Antibody design against a helical face of a DUF305 protein

A glutamate projecting from a helix, with serines of the antibody hydrogen-bonded to it and an isoleucine lying alongside, is the most distinctive residue of this site. It belongs to the target, a DUF305 domain-containing protein from Alphaproteobacteria.

Target sequence: MQNYRIDNLHPEISMKPALLAAFLLAPLPLLAQEADHSGHMMHGNESPATMAFMEANMKMHGAMEIEYTGDADIDFVRGMIAHHQGAIDMARVVLEHGDDPEVKKLAEEIIAAQESEIRWMTEWLEKNGG

Starting antibody Fv: VH: EVQLVQSGAEVKKPGSSVKVSCKASGYTFRRYNISWVRQAPGQGLEWMGEISPLSGITYYAQKFQGRVTITADESTSTAYMELSSLRSEDTAVYYCARLDATSKGPLYWGQGTLVTVSS VL: NFMLTQPHSVSESPGKTVTISCTRSSGSIISGFVQWYQQRPGSAPTTVIYRNSRRLSGVPDRFSGSIDSSSNSASLTISGLKTEDEADYYCQSYDYIYQRAVFGGGTKLTVL

Co-folded model of the target and the binder:
Amino acid sequence: MQNYRIDNLHPEISMKPALLAAFLLAPLPLLAQEADHSGHMMHGNESPATMAFMEANMKMHGAMEIEYTGDADIDFVRGMIAHHQGAIDMARVVLEHGDDPEVKKLAEEIIAAQESEIRWMTEWLEKNGG
Amino acid sequence: EVQLVQSGAEVKKPGSSVKVSCKASGYTFRRYNISWVRQAPGQGLEWMGEISPLSGITYYAQKFQGRVTITADESTSTAYMELSSLRSEDTAVYYCARLDATSKGPLYWGQGTLVTVSS
Amino acid sequence: NFMLTQPHSVSESPGKTVTISCTRSSGSIISGFVQWYQQRPGSAPTTVIYRNSRRLSGVPDRFSGSIDSSSNSASLTISGLKTEDEADYYCQSYDYIYQRAVFGGGTKLTVL
Repeated sequence: MQNYRIDNLHPEISMKPALLAAFLLAPLPLLAQEADHSGHMMHGNESPATMAFMEANMKMHGAMEIEYTGDADIDFVRGMIAHHQGAIDMARVVLEHGDDPEVKKLAEEIIAAQESEIRWMTEWLEKNGG
Repeated sequence: EVQLVQSGAEVKKPGSSVKVSCKASGYTFRRYNISWVRQAPGQGLEWMGEISPLSGITYYAQKFQGRVTITADESTSTAYMELSSLRSEDTAVYYCARLDATSKGPLYWGQGTLVTVSS
Repeated sequence: NFMLTQPHSVSESPGKTVTISCTRSSGSIISGFVQWYQQRPGSAPTTVIYRNSRRLSGVPDRFSGSIDSSSNSASLTISGLKTEDEADYYCQSYDYIYQRAVFGGGTKLTVL
């Protein structure tokens, strides 16, 4: 007897999964060199944007360390909230530090879609004892 | 400079409602969440809820679920908190705050609005 | 759901250093950023530390924030204490599973 809400699909979700993966793979500039060698983030630019992306990534890794219950539905929903929050954090970094209006528009669309999905996931957990 | 300016103090009777406004300036309003936090006399900070003006999504503390409504008006860059069925224990200073983008914690605070509930 | 526990009060002399702890009851302290707020009597809170360790613009560099995963806690450290630092201090983190802010109970700092 399954208590799943399979029919609760958000139309905006169908467009966003591929865009989410692209954000997770965004490269740091390889050739951006700063005179300040003390900031051994040597894998990229040490700009305020780079620091903000690194902070968001570190927080996401901490949030993804959930204790599994063994219930695949609960464990998926809890982990996916953390993952979605990480995508929102990266999108907000680019809204604050980015210059390209098309990328910023995409970031706002990602935030809205991911917030809608988090709302559904949180409500599902409340109903199902997660 | 980010500023949050709240509406003035109110005196209310038990059973009534109050609606506090929070006018934001100095940033793109839709891009940052706003939360409401209250403080009863001599007490600590108590989170009431938050809104994303971008999506319209709201979250409320369980204690206030059913009594609180948080809204945002992009055209005026103003957030509102309405608390209904007021009781004497709702006497507090009510703060709005603009949240940090990644931590979702208050970064800039309004000046506070004293709401006094007395018969 | 988790709680953040702070000492009820701390005191120290001008010029000395004080550390205010903030211990998370369940789940890891690193799963969310920790903020610190200062509130002087009769005033609104102000943010002093965000994202664990960043100072908000205008906050003196004698204020610092840190995280200790092994004790599952955050700390606000104030060096070179001044009488103007006498205030209530609150830590706060966020529960991303249920989308709610969690505040510590507050710590009254007295500078004697």

All structures and binding effects described here are computed, and none is measured. Numbering runs sequentially along each chain. Antibody residues carry VH or VL, and residues without a chain label are the target's.

That glutamate is Glu115, held by CDR-H2. Nearby, CDR-H1 meets Arg92, Leu95 and Glu108, while VL covers Glu55 and Lys59 and reaches the target's C-terminal end. Each design is made from, and compared with, the best one so far, called the working design.

1. VH S55R comes with VL R51K. The serine hydrogen-bonds to Glu115 and rests against Ala112, and the arginine forms a salt bridge with Glu55. The predicted effect is strongly negative, and the starting design stays. The antibody can no longer be placed reliably on the target. Arginine may be too large for the serine's place, or lysine may serve Glu55 less well, but the changes cannot be separated.

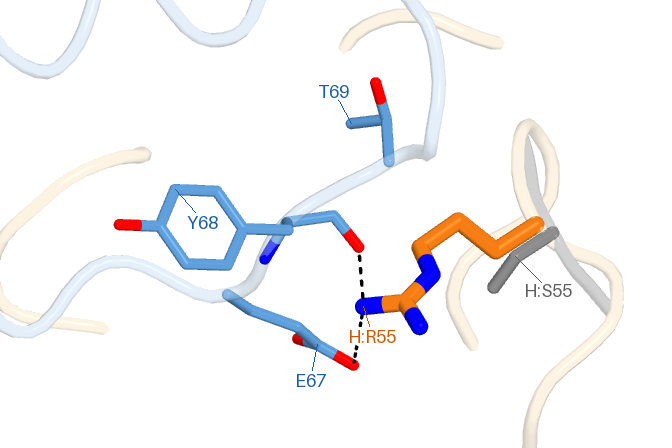
VH S55R with target Glu67, Tyr68 and Thr69, the earlier binder overlaid on the new pose, with the old side chain gray, the new one orange and target residues blue. Here and below, any dashes link polar atoms that lie close in one sampled model; the description keeps to bonds found in a majority of the models.

2. VH I57L is paired with VL I30K. VH Ile57 lies against Glu115 and Arg119, and VL Ile30 against Gly62. This is a better predicted binder and becomes the working design. VH Leu57 keeps the same neighbors and VL Lys30 forms a salt bridge with Glu65, although hydrogen bonds from VH Tyr59 to Arg119 and from VH Thr102 to Lys59 disappear. Either the leucine's shape or the new charge pair could be responsible.

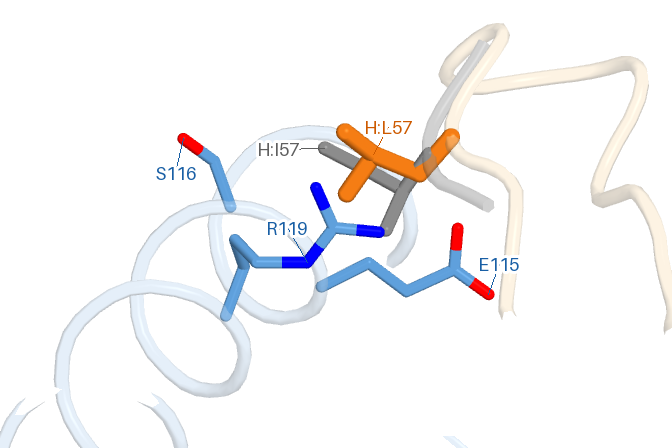
VH I57L with target Glu115, Ser116 and Arg119.

3. VH N33R and VL F33L replace an asparagine hydrogen-bonded to Arg92 and a ring lying over Glu55 and Lys59. The pair is computed to be highly unfavorable and is dropped. No dependable binding arrangement emerges. An arginine facing Arg92 would plausibly crowd and repel it, though loss of the ring may contribute.

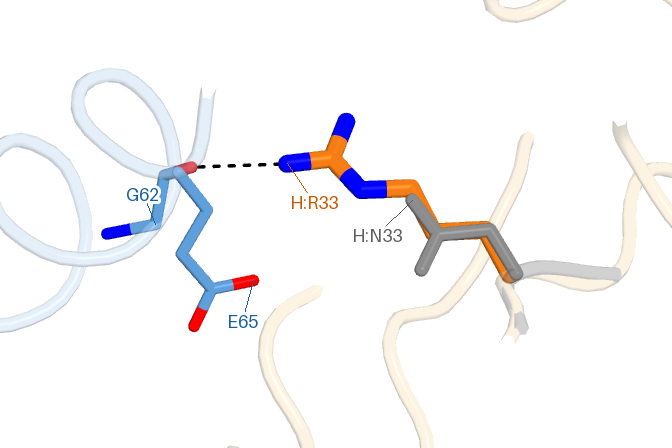
VH N33R with target Gly62 and Glu65, the earlier binder overlaid on the new pose.

4. VL K30I restores isoleucine in place of the lysine paired with Glu65. Predicted binding is essentially unchanged, and the working design keeps lysine. The isoleucine returns to Gly62, while VH Asp100 comes near the like-charged Glu96. The salt bridge therefore seems dispensable, which points to VH Leu57 as the main source of the gain in design 2.

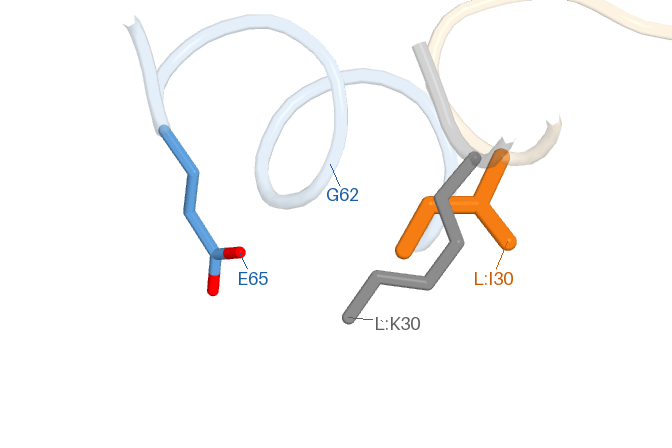
VL K30I with target Gly62 and Glu65.

5. VH T58N and VH Y59R alter neighboring residues. The threonine's backbone hydrogen-bonds to Arg119, and the tyrosine only grazes Glu115 and Arg119. The result is a poorer predicted binder and is not kept. VH Asn58 preserves the backbone bond and VH Arg59 gains a salt bridge with Glu126, but VH Arg30 loses its close fit against Glu108. Perhaps the old side chains support the loop in a way that an added charge pair cannot replace.

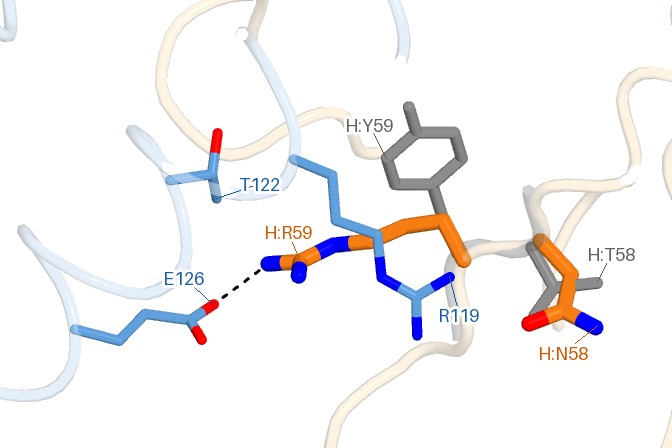
VH Y59R and VH T58N with target Arg119, Thr122 and Glu126, the earlier binder overlaid on the new pose.

6. VH Y59G removes that lightly engaged tyrosine, and VL R51Y replaces the arginine paired with Glu55. Together they have a large negative predicted effect and are set aside. VH Gly59 makes no lasting contact, and VL Tyr51 leans on Glu55 without balancing its charge. The lost salt bridge and a CDR-H2 loosened by glycine are both plausible causes.

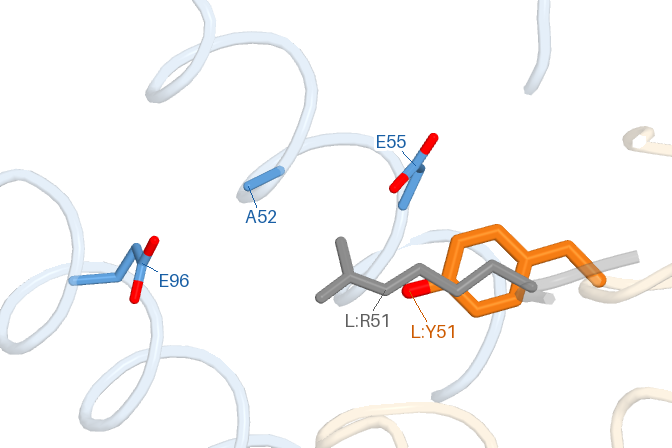
VL R51Y with target Ala52, Glu55 and Glu96.

7. VH S52H, on its own, exchanges a serine hydrogen-bonded to Glu115. The change is computed to be unfavorable, so serine stays. Histidine still bonds to Glu115 and also presses against it, and the VH Thr102 backbone regains its bond to Lys59. These contacts do not explain the loss, though the ring may fit awkwardly where a small hydroxyl suffices.

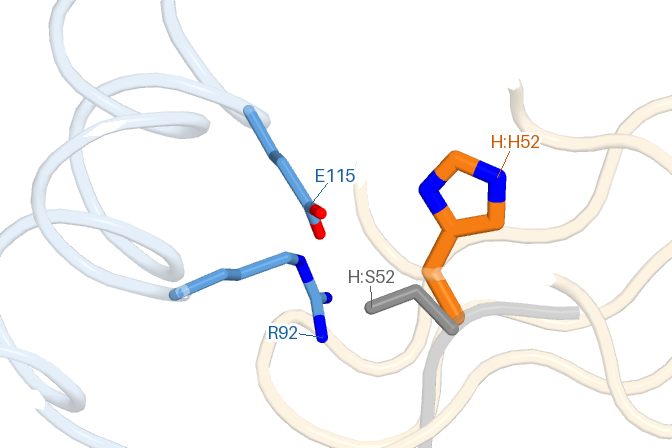
VH S52H with target Arg92 and Glu115.

8. VH R30H is combined with VL G32L. The arginine lies along Glu108 in a salt bridge, and the glycine just brushes Lys59. This design is a much poorer predicted binder and is discarded. VH His30 offers Glu108 only a hydrogen bond, VL Leu32 finds no stable partner, and VL Lys30 parts from Glu65. Weaker charge pairing at Glu108 may be the cost, or leucine may distort CDR-L1.

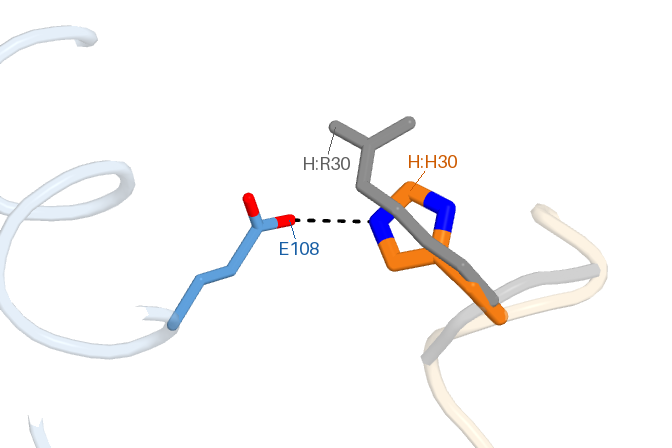
VH R30H with target Glu108.

9. VH S55V accompanies VL I97F. The serine hydrogen-bonds to Glu115, while the isoleucine sits against Arg78 and Ile81, its backbone bonded to Thr122. The predicted effect is negative, and neither is retained. VL Phe97 keeps those contacts and reaches Ile66 as well. VH Val55 still touches Ala112 and Glu115 but has no hydroxyl, and depriving the carboxylate of a donor may outweigh the extra nonpolar contact.

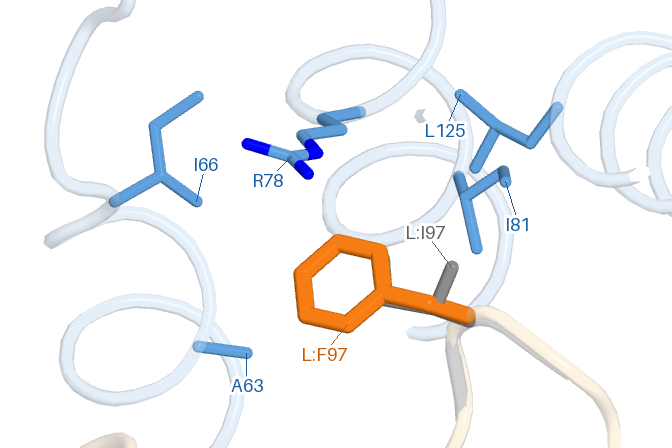
VL I97F with target Ile66, Arg78, Ile81 and Leu125.

10. VL F33M and VL Y98T each replace an aromatic residue. The phenylalanine covers Glu55 and Lys59, and the tyrosine lies on Thr122 and Glu126 and bonds to the Gly130 backbone. The computed effect is roughly neutral, leaving the working design as it is. VL Met33 takes over the ring's contacts, VL Thr98 merely skims Thr122, and VH Thr102 again bonds to Lys59. Neither ring seems essential, although opposing effects could be cancelling.

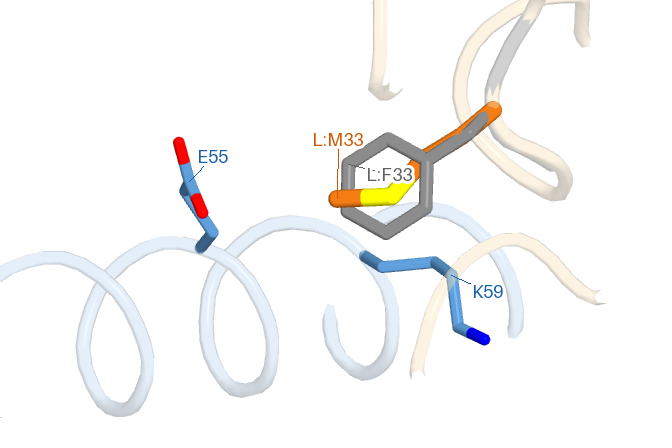
VL F33M with target Glu55 and Lys59.

11. VH S52K and VL Y98L change a serine bonded to Glu115 and the tyrosine that reaches Glu126 and Gly130. They are computed to be very unfavorable and go no further. The antibody adopts a different pose, with VH Lys52 against Glu67 and VL Leu98 lacking any consistent contact. Lysine complements Glu115 in charge, but as with histidine, the position probably has too little room.

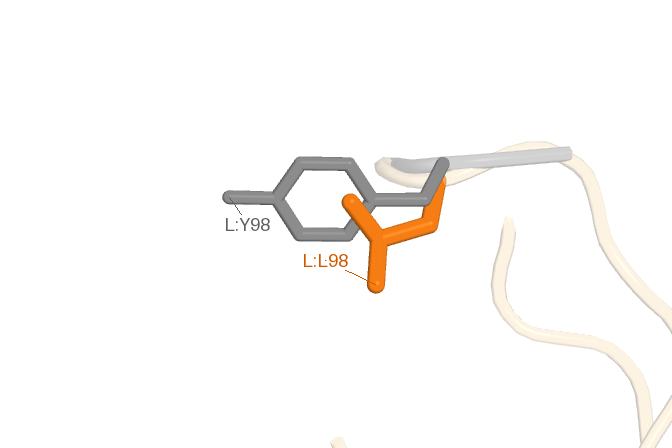
VL Y98L, the earlier binder overlaid on the new pose, with no target residue near enough to draw.

12. VH L54F enlarges a leucine nestled against Glu108 and Ile111. A far poorer predicted binder results, and leucine stays. The ring adds contact with Ala112, but VH Ser55 loses its own contact there, VH Arg30 lies less closely on Glu108, and VH Arg31 loses its salt bridge to that glutamate. The ring apparently makes room for itself at its neighbors' expense.

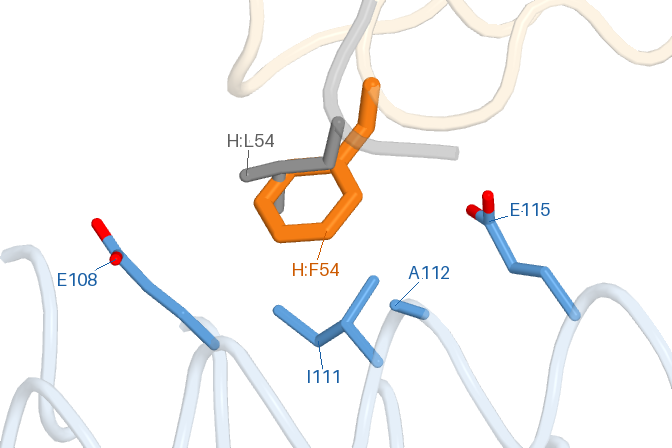
VH L54F with target Glu108, Ile111, Ala112 and Glu115.

13. VH S52H returns, now with VH Y59A. The serine bonds to Glu115, and the tyrosine lightly touches Glu115 and Arg119. The predicted effect is strongly negative, and the pair is dropped. The modelled complex has no well-defined arrangement. Since histidine alone costs less, VH Tyr59 seems to matter more than its sparse contacts suggest, in keeping with designs 5 and 6.

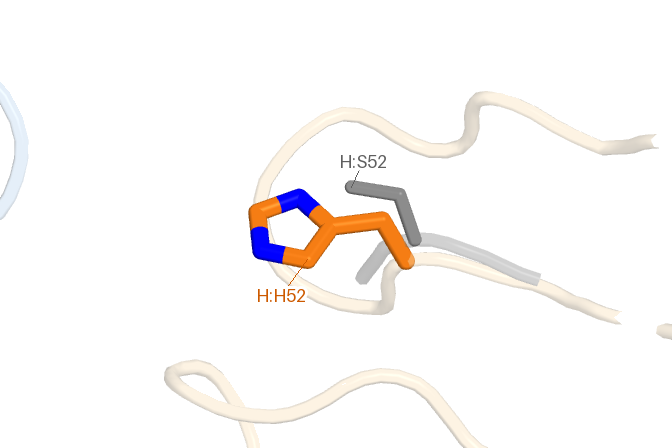
VH S52H, the earlier binder overlaid on the new pose, with no target residue within drawing range.

14. VH R31Y replaces an arginine that pairs with Glu108, touches Leu95 and bonds through its backbone to Arg92, while sitting near the positive Lys104. The change is computed to be favorable and enters the working design. VH Tyr31 keeps the backbone bond and lies against Leu95 and Glu108. Nearby, VH Leu54 gains contact with Ala112 as VH Ser55 eases away. Relief of the repulsion from Lys104, along with a ring suited to Leu95, probably outweighs the lost salt bridge.

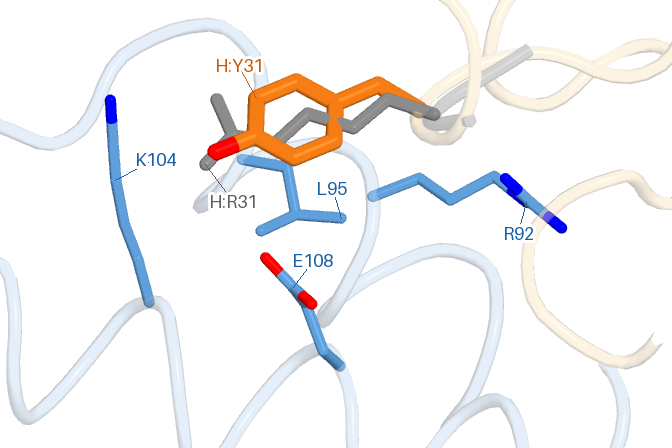
VH R31Y with target Arg92, Leu95, Lys104 and Glu108.

15. VL F33Y is made with VL R51N. The phenylalanine rests on Glu55 and Lys59, and the arginine now forms salt bridges with Glu55 and Glu96. This is a much poorer predicted binder and is not carried forward. VL Tyr33 stays on Lys59 and bonds to the Glu55 backbone, and VL Asn51 hydrogen-bonds to Glu55. Neutral hydrogen bonds may be a poor substitute for arginine between acidic residues, though the added hydroxyl could share the blame.

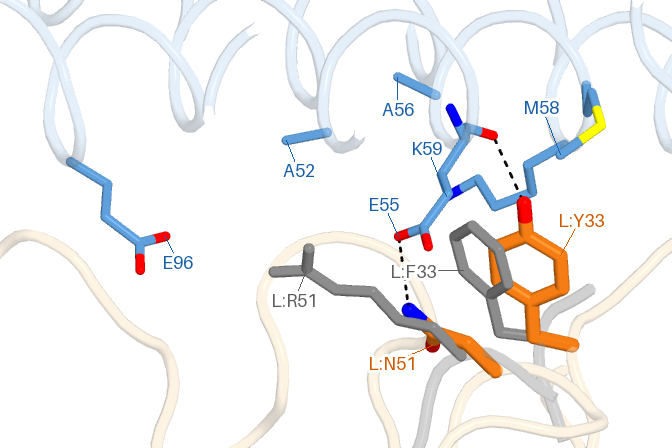
VL F33Y and VL R51N with target Glu55, Lys59, Glu96 and their neighbors.

16. VH L54F is joined by VH L57E. VH Leu54 contacts Glu108, Ile111 and Ala112, and VH Leu57 spans Glu115 and Arg119. The combination is computed to be highly unfavorable, and both leucines stay. VH Phe54 keeps the same partners, while VH Glu57 forms a salt bridge with Arg119 but leaves Glu115. VH Arg30 again loosens against Glu108, suggesting the crowding of design 12, and a carboxylate near Glu115 may add repulsion.

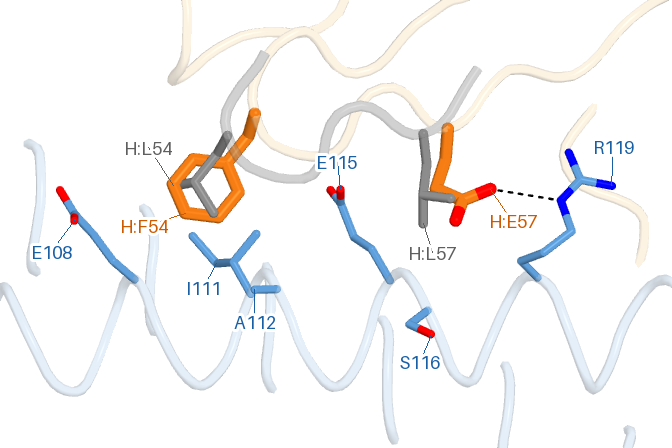
VH L54F and VH L57E with target Glu108, Ile111, Ala112, Glu115 and Arg119.

17. VH L54I and VL G32A alter the leucine on Glu108, Ile111 and Ala112 and the glycine at the edge of Lys59. The predicted effect is positive, and both join the working design. Each new residue keeps its predecessor's contacts, while VH Ser55 settles back against Glu115 and the VH Thr102 backbone bonds to Lys59. Isoleucine may fit the helix better, or alanine may steady CDR-L1, but neither is tested alone.

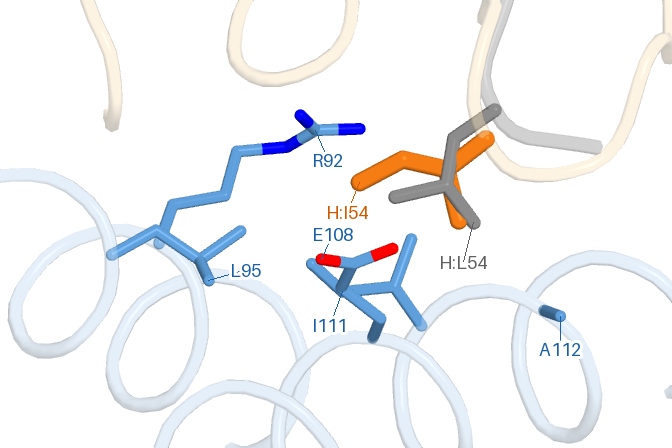
VH L54I with target Leu95, Glu108, Ile111 and Ala112.

Design 17 is the best overall and a far better predicted binder than the start, with a confidently modelled interface. It carries VH R31Y, L54I and I57L, together with VL I30K and G32A.

Final sequence: VH: EVQLVQSGAEVKKPGSSVKVSCKASGYTFRYYNISWVRQAPGQGLEWMGEISPISGLTYYAQKFQGRVTITADESTSTAYMELSSLRSEDTAVYYCARLDATSKGPLYWGQGTLVTVSS VL: NFMLTQPHSVSESPGKTVTISCTRSSGSIKSAFVQWYQQRPGSAPTTVIYRNSRRLSGVPDRFSGSIDSSSNSASLTISGLKTEDEADYYCQSYDYIYQRAVFGGGTKLTVL

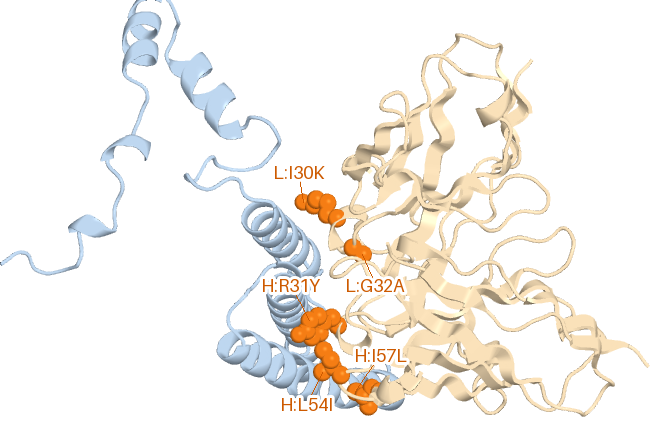
The whole final complex, with the target pale blue, the binder pale orange and side chains that differ from the start as orange spheres.

The predictions favor a close, uncrowded fit along the helix from Glu108 to Arg119. Glu115 is best served by small hydrogen-bond donors, VH Ser52 and VH Ser55, flanked by medium aliphatic side chains, VH Ile54 and VH Leu57. VH Tyr59 appears worth keeping, perhaps as support for that loop. Beside Leu95 and Lys104, the neutral aromatic VH Tyr31 is preferred to arginine.

Positive charge seems most useful at VH Arg30, facing Glu108, and at VL Arg51, which shares Glu55 with VL Arg54, while the neutral VH Asn33 suits Arg92. The evidence for these preferences comes only from paired changes. There is more freedom at VL 30, which takes lysine or isoleucine, and at VL 33 and VL 98, which together tolerate methionine and threonine.

The predictions argue against large residues at VH 52, phenylalanine at VH 54 and, less certainly, giving up the VH Ser55 hydroxyl or the arginines at VH 30 and VL 51. New salt bridges to Glu65, Arg119 or Glu126 bring no evident benefit in the designs that make them. What the models favor is modest adjustment of shape and removal of like-charge neighbors, with the hydrogen bonds to Glu115 left intact.